# Mutations in a minibinder against a DUF1935 domain-containing protein

The binder covers the edge of a β-sheet, and the adjoining aromatic and aliphatic side chains, on a DUF1935 domain-containing protein from Strigomonadinae. The structures are computed, and every change in binding comes from a model's assessment of them rather than from measurement.

Target: MTIDEKKRKKGKKGKEEKNAAGEELQVASPPGFLYRLVNHSQGRWYFYNDTKDYVMVVTGYFGPKSLMTCLPPAKMWREMPSGLVLMELVVEPLKTVPMLEGEPKDGFDLRFNAVPVKEAGHLV

Starting binder, 66 residues: QREITVWLPLDDDYPITIRRLDDREFEVTLSNGEVVEAEATDDRHRVVFRNPNGELIEIEIFWRLQ

Predicted structure:
């Protein structure tokens, strides 16, 4: 993980989000590093990686009753005994990549790992 | 302020521009020139709007990695 948290302050003057470790109390906060794009009319999720130097590995944890299809190149499997549906997506720098079609049931959780491109050659 | 262009994976990769106005507010400019302002909540920044085709689009912005 290459981004450190910073102390968060309420207000509108250049504050970071809570626990913005090391990211920035910097002068201008960037809009973000990773973007989840949801087209609700199509029921599709995409991720956009707005970095030049990191591959983003996205892991989704979805309720066991979710009826979804992963989209290439995402991978999907079911974790036992929990029954959760898991998906993994690798998003290369500056690319928008599809993840899934459908809508989760009973909630979901997303986790991200930023891997420097130099070290990510074997992930693809 | 940093500005990005995101290409929505729709017909013809429809572009939008997202600009951060402050810690909780964003400005989204659609390809037809329409401007939508949105407010982030809590730890996550979400922008919801309708594109010119009438489709409901949500963009969740992650600025912290865990």
């Amino acid at each position: 993980m290459t981004i450190d948290e910073k102390k968060r302050k309420k207000g509108k003057k250049g504050k970071e989000e809570k626990n913005a470790a090391g990211e920035e109390l910097q002068v201008a906060s960037p809009p973000g590093f990773l973007y989840r794009l949801v087209n609700h009319s199509q029921g599709r999720w995409y991720f956009y990686n707005d970095t030049k130097d990191y591959v983003m590995v996205v892991t989704g944890y979805f309720g066991p009753k979710s009826l979804m299809t992963c989209l290439p190149p995402a991978k999907m499997w079911r974790e036992m005994p929990s029954g959760l549906v898991l998906m993994e997506l690798v998003v290369e720098p500056l690319k928008t990549v599809p993840m899934l079609e459908g809508e989760p049931k009973d909630g979901f959780d997303l986790r991200f790992n930023a891997v420097p491109v130099k070290e990510a050659g074997h992930l693809v | 302020q940093r500005e990005i262009t995101v290409w929505l994976p729709l017909d013809d990769d429809y572009p939008i521009t997202i600009r951060r106005l402050d810690d909780r507010e964003f400005e989204v400019t659609l390809s037809n020139g329409e401007v939508v302002e949105a407010e982030a909540t809590d730890d996550r920044h979400r922008v919801v709007f309708r594109n010119p085709n009438g489709e409901l689009i949500e963009i969740e912005i992650f600025w912290r990695l865990q």

The binder's sixth strand pairs with the target backbone between Phe33 and His40. Each candidate mutates the parent sequence, meaning the best binder up to that point, and is compared with it.

(1) Phe62→Tyr + Gln66→Phe. Phe62 pairs with the target backbone and rests against its Leu34 and Phe112, while Gln66 only grazes Phe112. The candidate scores level with the parent. In a shifted pose, Tyr62 keeps those contacts and adds a hydrogen bond to target Arg36, so the site appears to accept either ring.

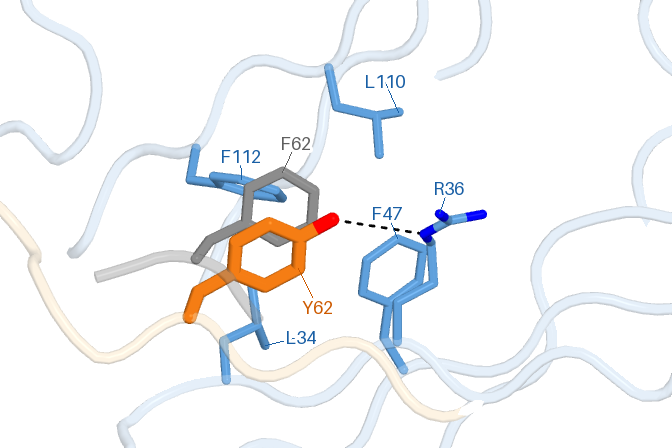
Phe62→Tyr beside target Leu34, Arg36 and Phe112, with the old side chain gray, the new one orange and target residues blue. Here and below, any dashes link polar atoms that lie close in one sampled model; some don't hold up in repeat predictions, and the text doesn't count them.

(2) Glu25→Tyr + Glu60→Val. The glutamates form salt bridges with target Lys12 and Arg36, respectively. Predicted affinity decreases. Val60 keeps its backbone pairing and still lies against Arg36, but Tyr25 finds no lasting partner. Losing the two charge pairs is a likely cause.

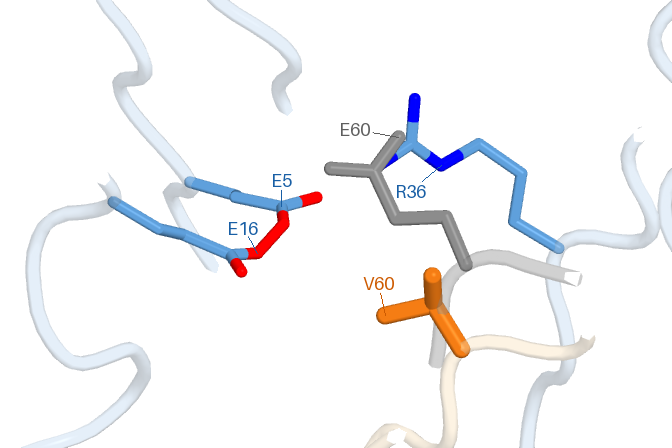
Glu60→Val with target Glu5, Glu16 and Arg36.

(3) Trp63→Phe. The tryptophan brushes target Pro31, Gly32 and Phe33. Predicted affinity is essentially unchanged. Phe63 settles against Pro31, and the repositioned binder gains contacts through Leu10 and Arg64 while its Arg2 loses a salt bridge to target Asp50. These changes may offset one another.

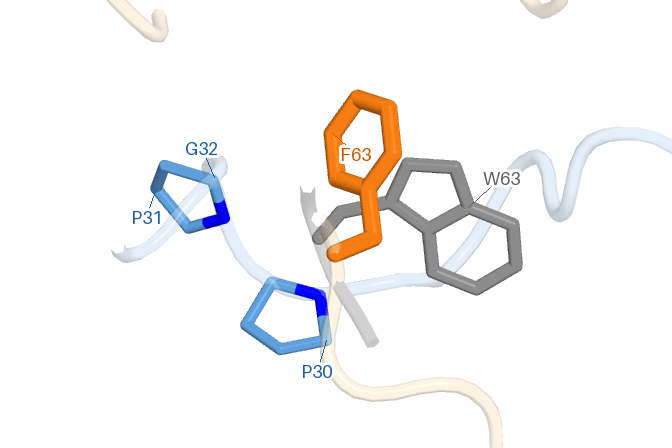
Trp63→Phe near target Pro30, Pro31 and Gly32, with the old binder overlaid on the new pose.

(4) Asp23→Gln + Glu60→Trp. Asp23 has no steady partner, whereas Glu60 pairs its charge with target Arg36. This candidate scores below the parent. Gln23 stays clear of the target, and Trp60 lies against Arg36 without a salt bridge. As in candidate 2, packing seems a poor substitute for the negative charge.

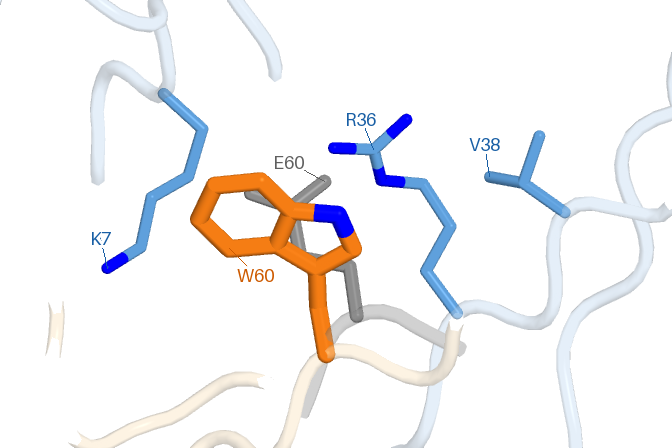
Glu60→Trp with target Lys7, Arg36 and Val38.

(5) Arg20→Leu + Asp23→Asn + Glu58→Gln. Arg20 hydrogen-bonds to the backbone of target Pro30, and Asp23 is free. Glu58 engages target Arg36, the Val38 backbone and His40. The score holds about steady. Gln58 gives up the salt bridge but keeps the hydrogen bonds, and Leu20 skims target Tyr35. The charge at 58 appears dispensable here, though new packing by binder Ile4 and Leu8 may compensate.

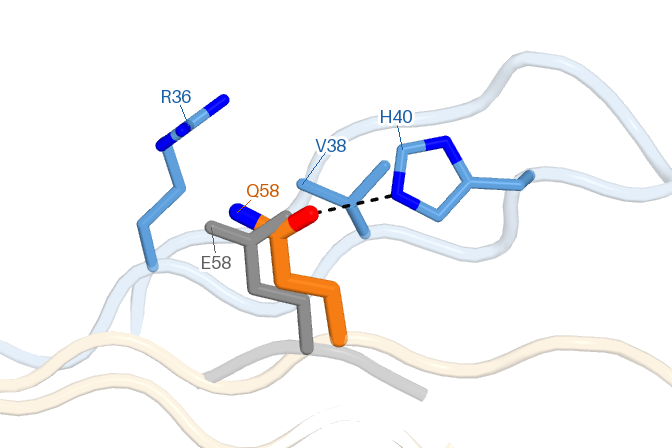
Glu58→Gln with target Arg36, Val38 and His40.

(6) Asp22→Leu + Ile59→His. Asp22 makes no regular contact, and Ile59 sits against target Tyr35 and Leu37. The candidate scores far below the parent, and the model cannot place it reliably. A polar ring in that hydrophobic patch is a plausible cause, although an effect of Leu22 cannot be excluded.

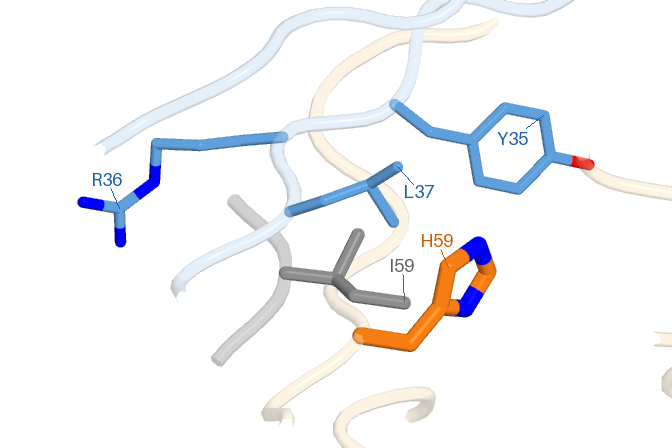
Ile59→His with target Tyr35, Arg36 and Leu37.

(7) Leu8→Gln + Asp43→Tyr + Leu56→Phe. Leu8 lightly touches target Leu37, Asp43 has no partner, and Leu56 lies on target His40 while its backbone bonds to His40 and Ser41. Predicted affinity decreases sharply. No dependable complex emerges, so the cause is uncertain, but polar Gln8 may be ill suited to the surface around Leu37.

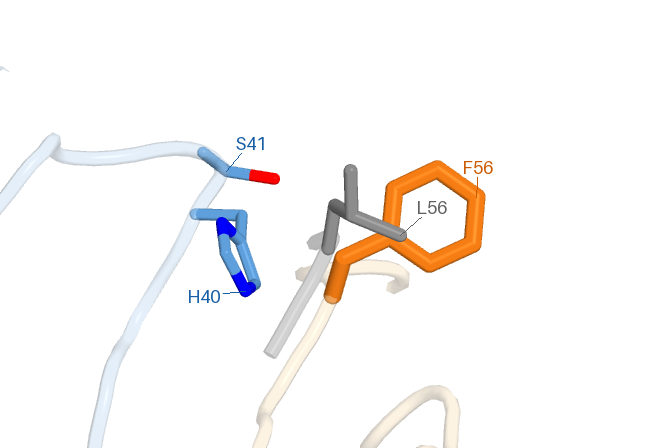
Leu56→Phe with target His40 and Ser41.

(8) Pro9→Phe + Arg20→Tyr + Arg64→Asn. Pro9 contacts target Tyr46 and Thr96, Arg20 bonds to the target's Pro30 backbone, and Arg64 is unengaged. Candidate and parent score about the same. Phe9 reaches target Tyr46 and Pro98, while Tyr20 rests on Pro31 and hydrogen-bonds to Tyr35. The rings seem to trade one set of contacts for a comparable one.

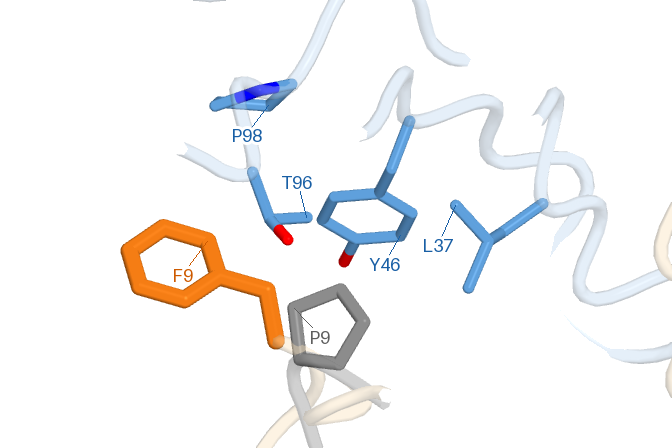
Pro9→Phe with target Leu37, Tyr46, Thr96 and Pro98.

(9) Ile4→Val + Leu8→Phe + Ile57→Leu. Ile4 meets target Tyr35, Leu8 just reaches Leu37, and Ile57 lies against Asn39. Predicted affinity increases, and all three mutations enter the parent sequence. After a shift in pose, Val4 contacts target Pro31 as well as Tyr35, Phe8 lies against Leu37 and Val38, and Leu57 stays on Asn39. Fuller hydrophobic coverage probably helps, though no single mutation can be credited.

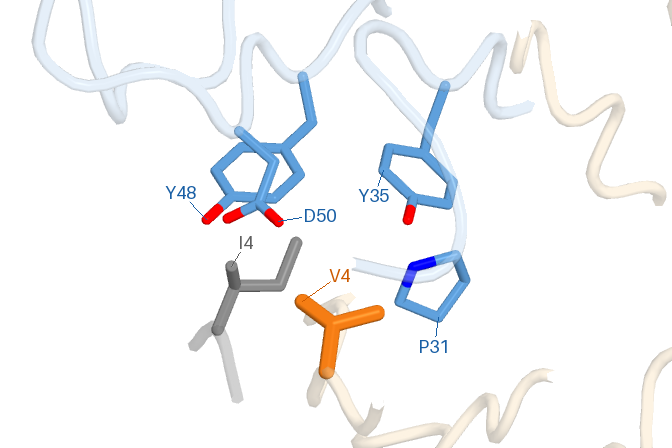
Ile4→Val with target Pro31, Tyr35, Tyr48 and Asp50.

(10) Glu37→Arg + Trp63→Thr. Binder Glu37 has no stable contact, and Trp63 skims target Pro31, Gly32 and Phe33. The pair scores above the parent and is carried forward. The pose moves, but Arg37 remains unengaged and Thr63 skims the same residues, so the contacts do not explain the gain.

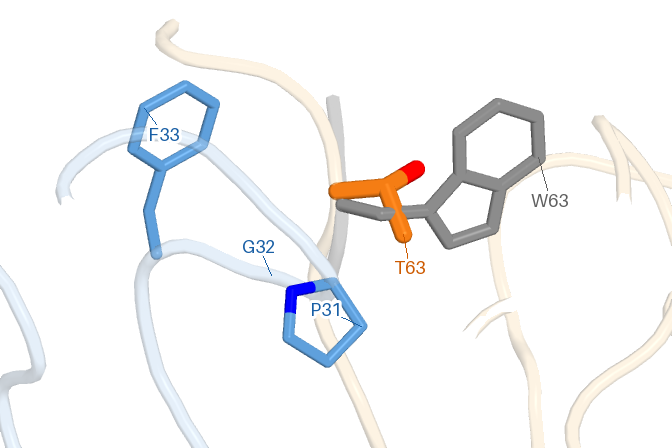
Trp63→Thr near target Pro31, Gly32 and Phe33, with the old binder overlaid on the new pose.

(11) Glu55→Asp + Ile59→Val. Glu55 hydrogen-bonds to target Asn39 and Gln42 and touches Ser41, while Ile59 contacts Leu37. Predicted affinity barely moves, and the parent stays. The shorter Asp55 retains only the Ser41 contact, and Val59 meets target Tyr35 and Leu37. Unlike histidine, valine preserves a branched hydrocarbon at 59, which probably explains why it is tolerated.

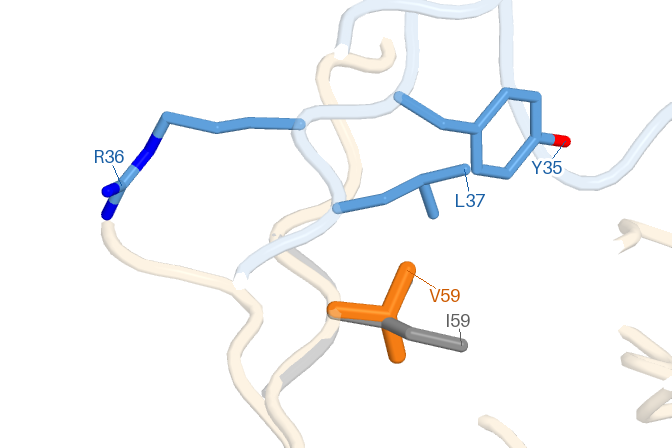
Ile59→Val with target Tyr35, Arg36 and Leu37, the old binder overlaid on the new pose.

(12) Gln1→Met. The terminal glutamine has no consistent contact with the target. The candidate scores below the parent. Met1 is equally detached, yet binder Ile18, Glu55 and Glu58 each lose a contact. How the terminus would cause this is unclear.

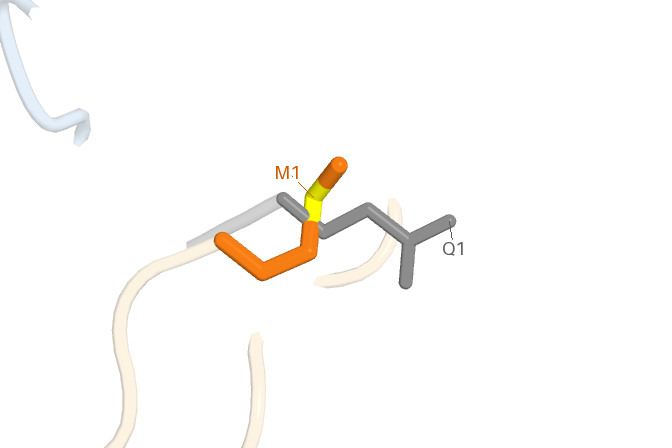
Gln1→Met, with no target residue near enough to be drawn.

(13) Arg2→Ala + Asp13→Glu + Phe62→Leu. Arg2 grazes target Val27, Ser29 and Pro30, Asp13 grazes Arg8, and Phe62 rests on Leu34 and Phe112. A large decrease in predicted affinity follows. Ala2 and Glu13 make no steady contacts. Leu62 keeps its partners and adds target Met1 and Phe47, but the binder shifts, and its Val4, Val6 and Phe8 each lose a contact. Since tyrosine is tolerated at 62, a ring there may help seat the binder, though the other mutations could be responsible.

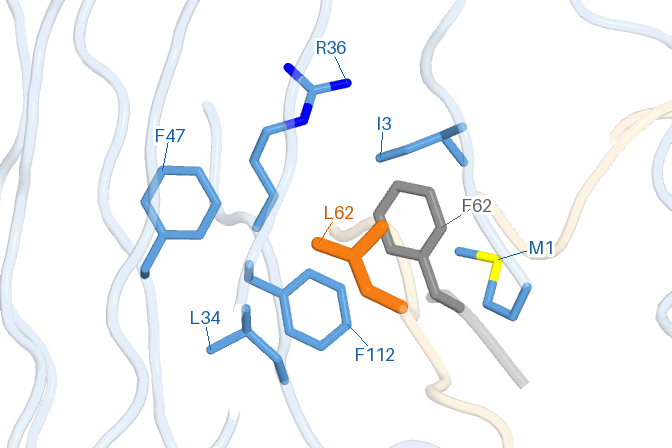
Phe62→Leu with target Met1, Leu34, Phe47 and Phe112, the old binder overlaid on the new pose.

(14) Val6→Ala + Ile18→Leu + Gln66→Arg. Val6 fits against target Tyr35, Leu37 and Tyr48, Ile18 spans Pro31 and Tyr35, and Gln66 brushes Phe112. The score falls well below the parent's. Ala6 only just reaches Tyr48, Leu18 loses Pro31, and Arg66 approaches the like-charged target Arg111. Thinner hydrophobic packing and repulsion may both contribute.

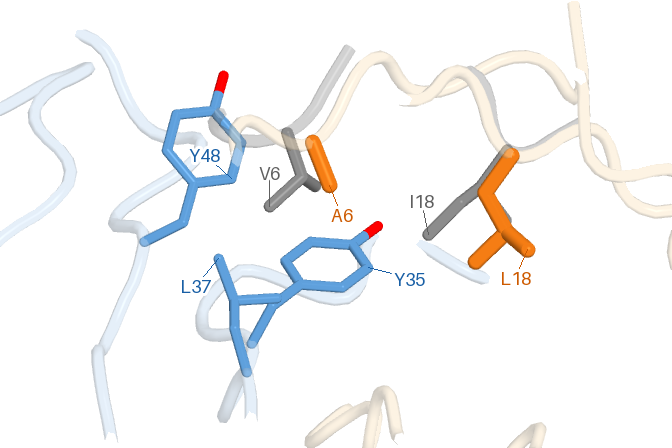
Val6→Ala + Ile18→Leu with target Tyr35, Leu37 and Tyr48, the old binder overlaid on the new pose.

(15) His45→Val. This residue of the binder's fifth strand has no steady target partner. Predicted affinity increases, and Val45 joins the parent sequence. It makes no target contact either, and a few contacts elsewhere disappear, so the interface offers no explanation. Valine's preference for β-strands might stabilize the binder itself.

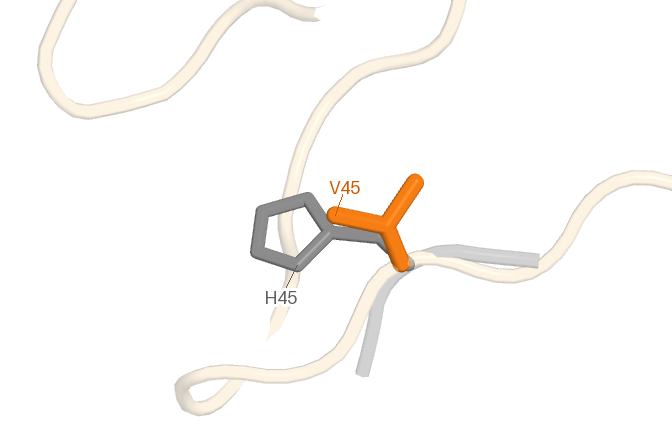
His45→Val, with no target residue within drawing range.

(16) Leu56→Pro. Leu56 lies on target His40, and its backbone bonds to His40 and Ser41. The candidate scores on a par with the parent, which is retained. Pro56 keeps the His40 interactions but loses the Ser41 bond, consistent with proline's lack of an amide hydrogen. Binder Glu55 also loses its contacts, while added packing by Glu58 and Leu65 may make up the difference.

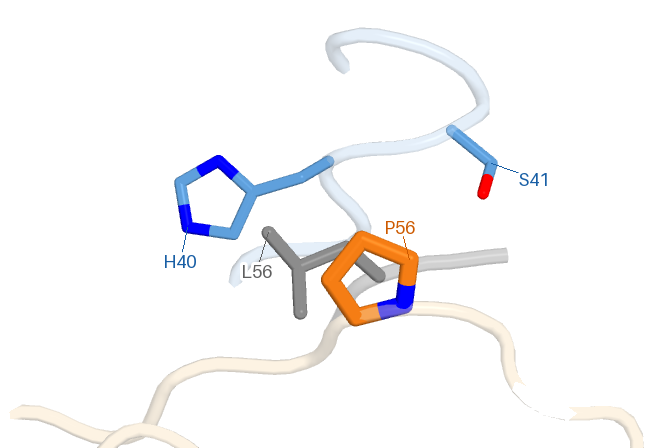
Leu56→Pro with target His40 and Ser41.

(17) Arg20→Ile. In this parent, Arg20 lies against target Pro31. Predicted affinity decreases steeply. Ile20 still touches Pro31, but the pose changes and binder Val4 and Phe26 both lose contact with that proline. Leucine and tyrosine are tolerated at 20 in combinations on the starting binder, so arginine is not always needed. Isoleucine's β-branched shape may instead disturb this parent's packing around Pro31.

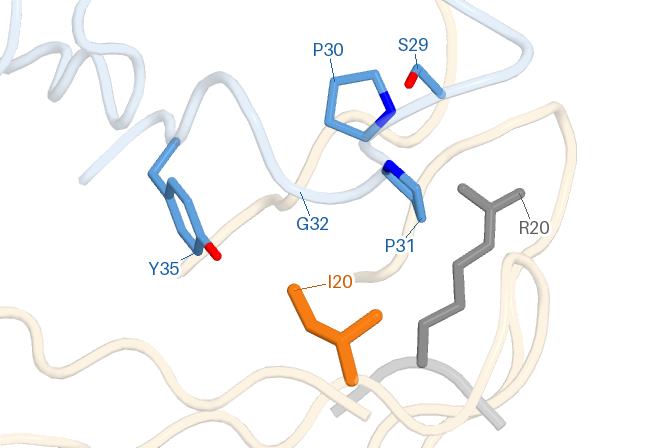
Arg20→Ile with target Pro30, Pro31 and Tyr35.

(18) Pro9→Leu + Glu58→Lys + Ile59→Asp. Pro9 touches target Tyr46, Glu58 engages Arg36, Val38 and His40, and Ile59 covers Tyr35 and Leu37. This candidate scores far below the parent and yields no trustworthy pose. Lys58 would bring positive charge beside Arg36, and Asp59 would put a carboxylate on the hydrophobic patch. Either could disrupt the paired strand.

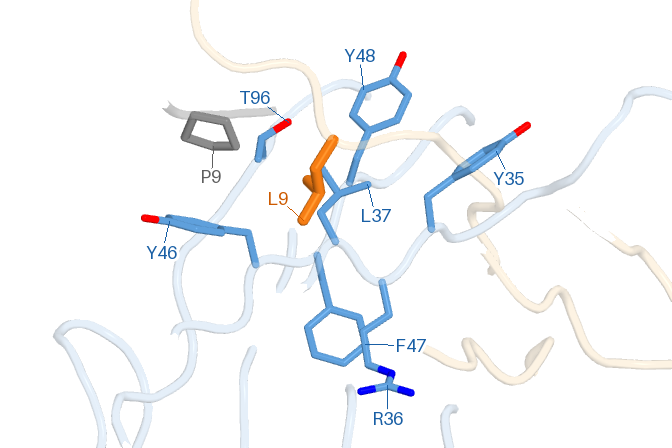
Pro9→Leu with target Leu37, Tyr46 and Thr96, the variant overlaid on the earlier design's pose.

(19) Phe8→Leu + Ile18→Phe + Glu55→Ile. Phe8 contacts target Leu37, Ile18 contacts Pro31 and Tyr35, and Glu55 bonds to Asn39 and Gln42 and touches Ser41. Predicted affinity decreases greatly. Leu8 and Phe18 keep the same partners, but Ile55 forms no hydrogen bonds, and binder Leu56 loses its bond to Ser41. Candidates 11 and 16 lose the Glu55 bonds without penalty, so a hydrocarbon at this polar site, or altered fit at 8 and 18, is a likelier cause.

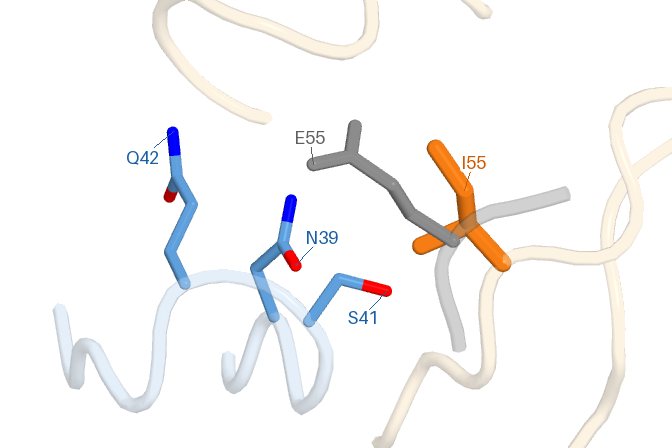
Glu55→Ile with target Asn39, Ser41 and Gln42.

The best design is candidate 15, carrying Ile4→Val + Leu8→Phe + Glu37→Arg + His45→Val + Ile57→Leu + Trp63→Thr. It scores far above the starting binder, and its interface is predicted with confidence.

Final binder: QREVTVWFPLDDDYPITIRRLDDREFEVTLSNGEVVRAEATDDRVRVVFRNPNGELLEIEIFTRLQ

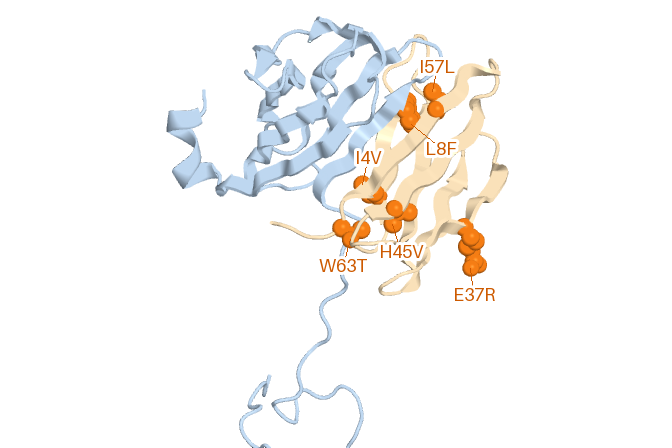
The final complex, with the target pale blue, the binder pale orange and side chains that differ from the start as orange spheres.

Against this target, the predictions favor a binder strand, here residues 56 to 62, that pairs with the sheet edge from target Phe33 to His40. Its preferred side chains are a branched hydrocarbon at 59 for target Tyr35 and Leu37, glutamate at 60 for Arg36, and an aromatic ring at 62 for Leu34 and Phe112. Position 58 accepts glutamate or glutamine, and 55 suits an acidic residue near target Asn39, Ser41 and Gln42.

Beside this strand, the predictions favor binder Val4, Val6, Phe8 and Ile18 covering target Pro31, Tyr35, Leu37 and Tyr48, with Arg20 and Phe26 also against Pro31. They disfavor isoleucine at 20 and, on evidence from combined mutations only, polar residues at 8 or 59, a smaller residue at 6, loss of charge at 60, and positive charge near target Arg36 or Arg111. Positions off the interface also count, with valine favored at 45 and methionine disfavored at 1.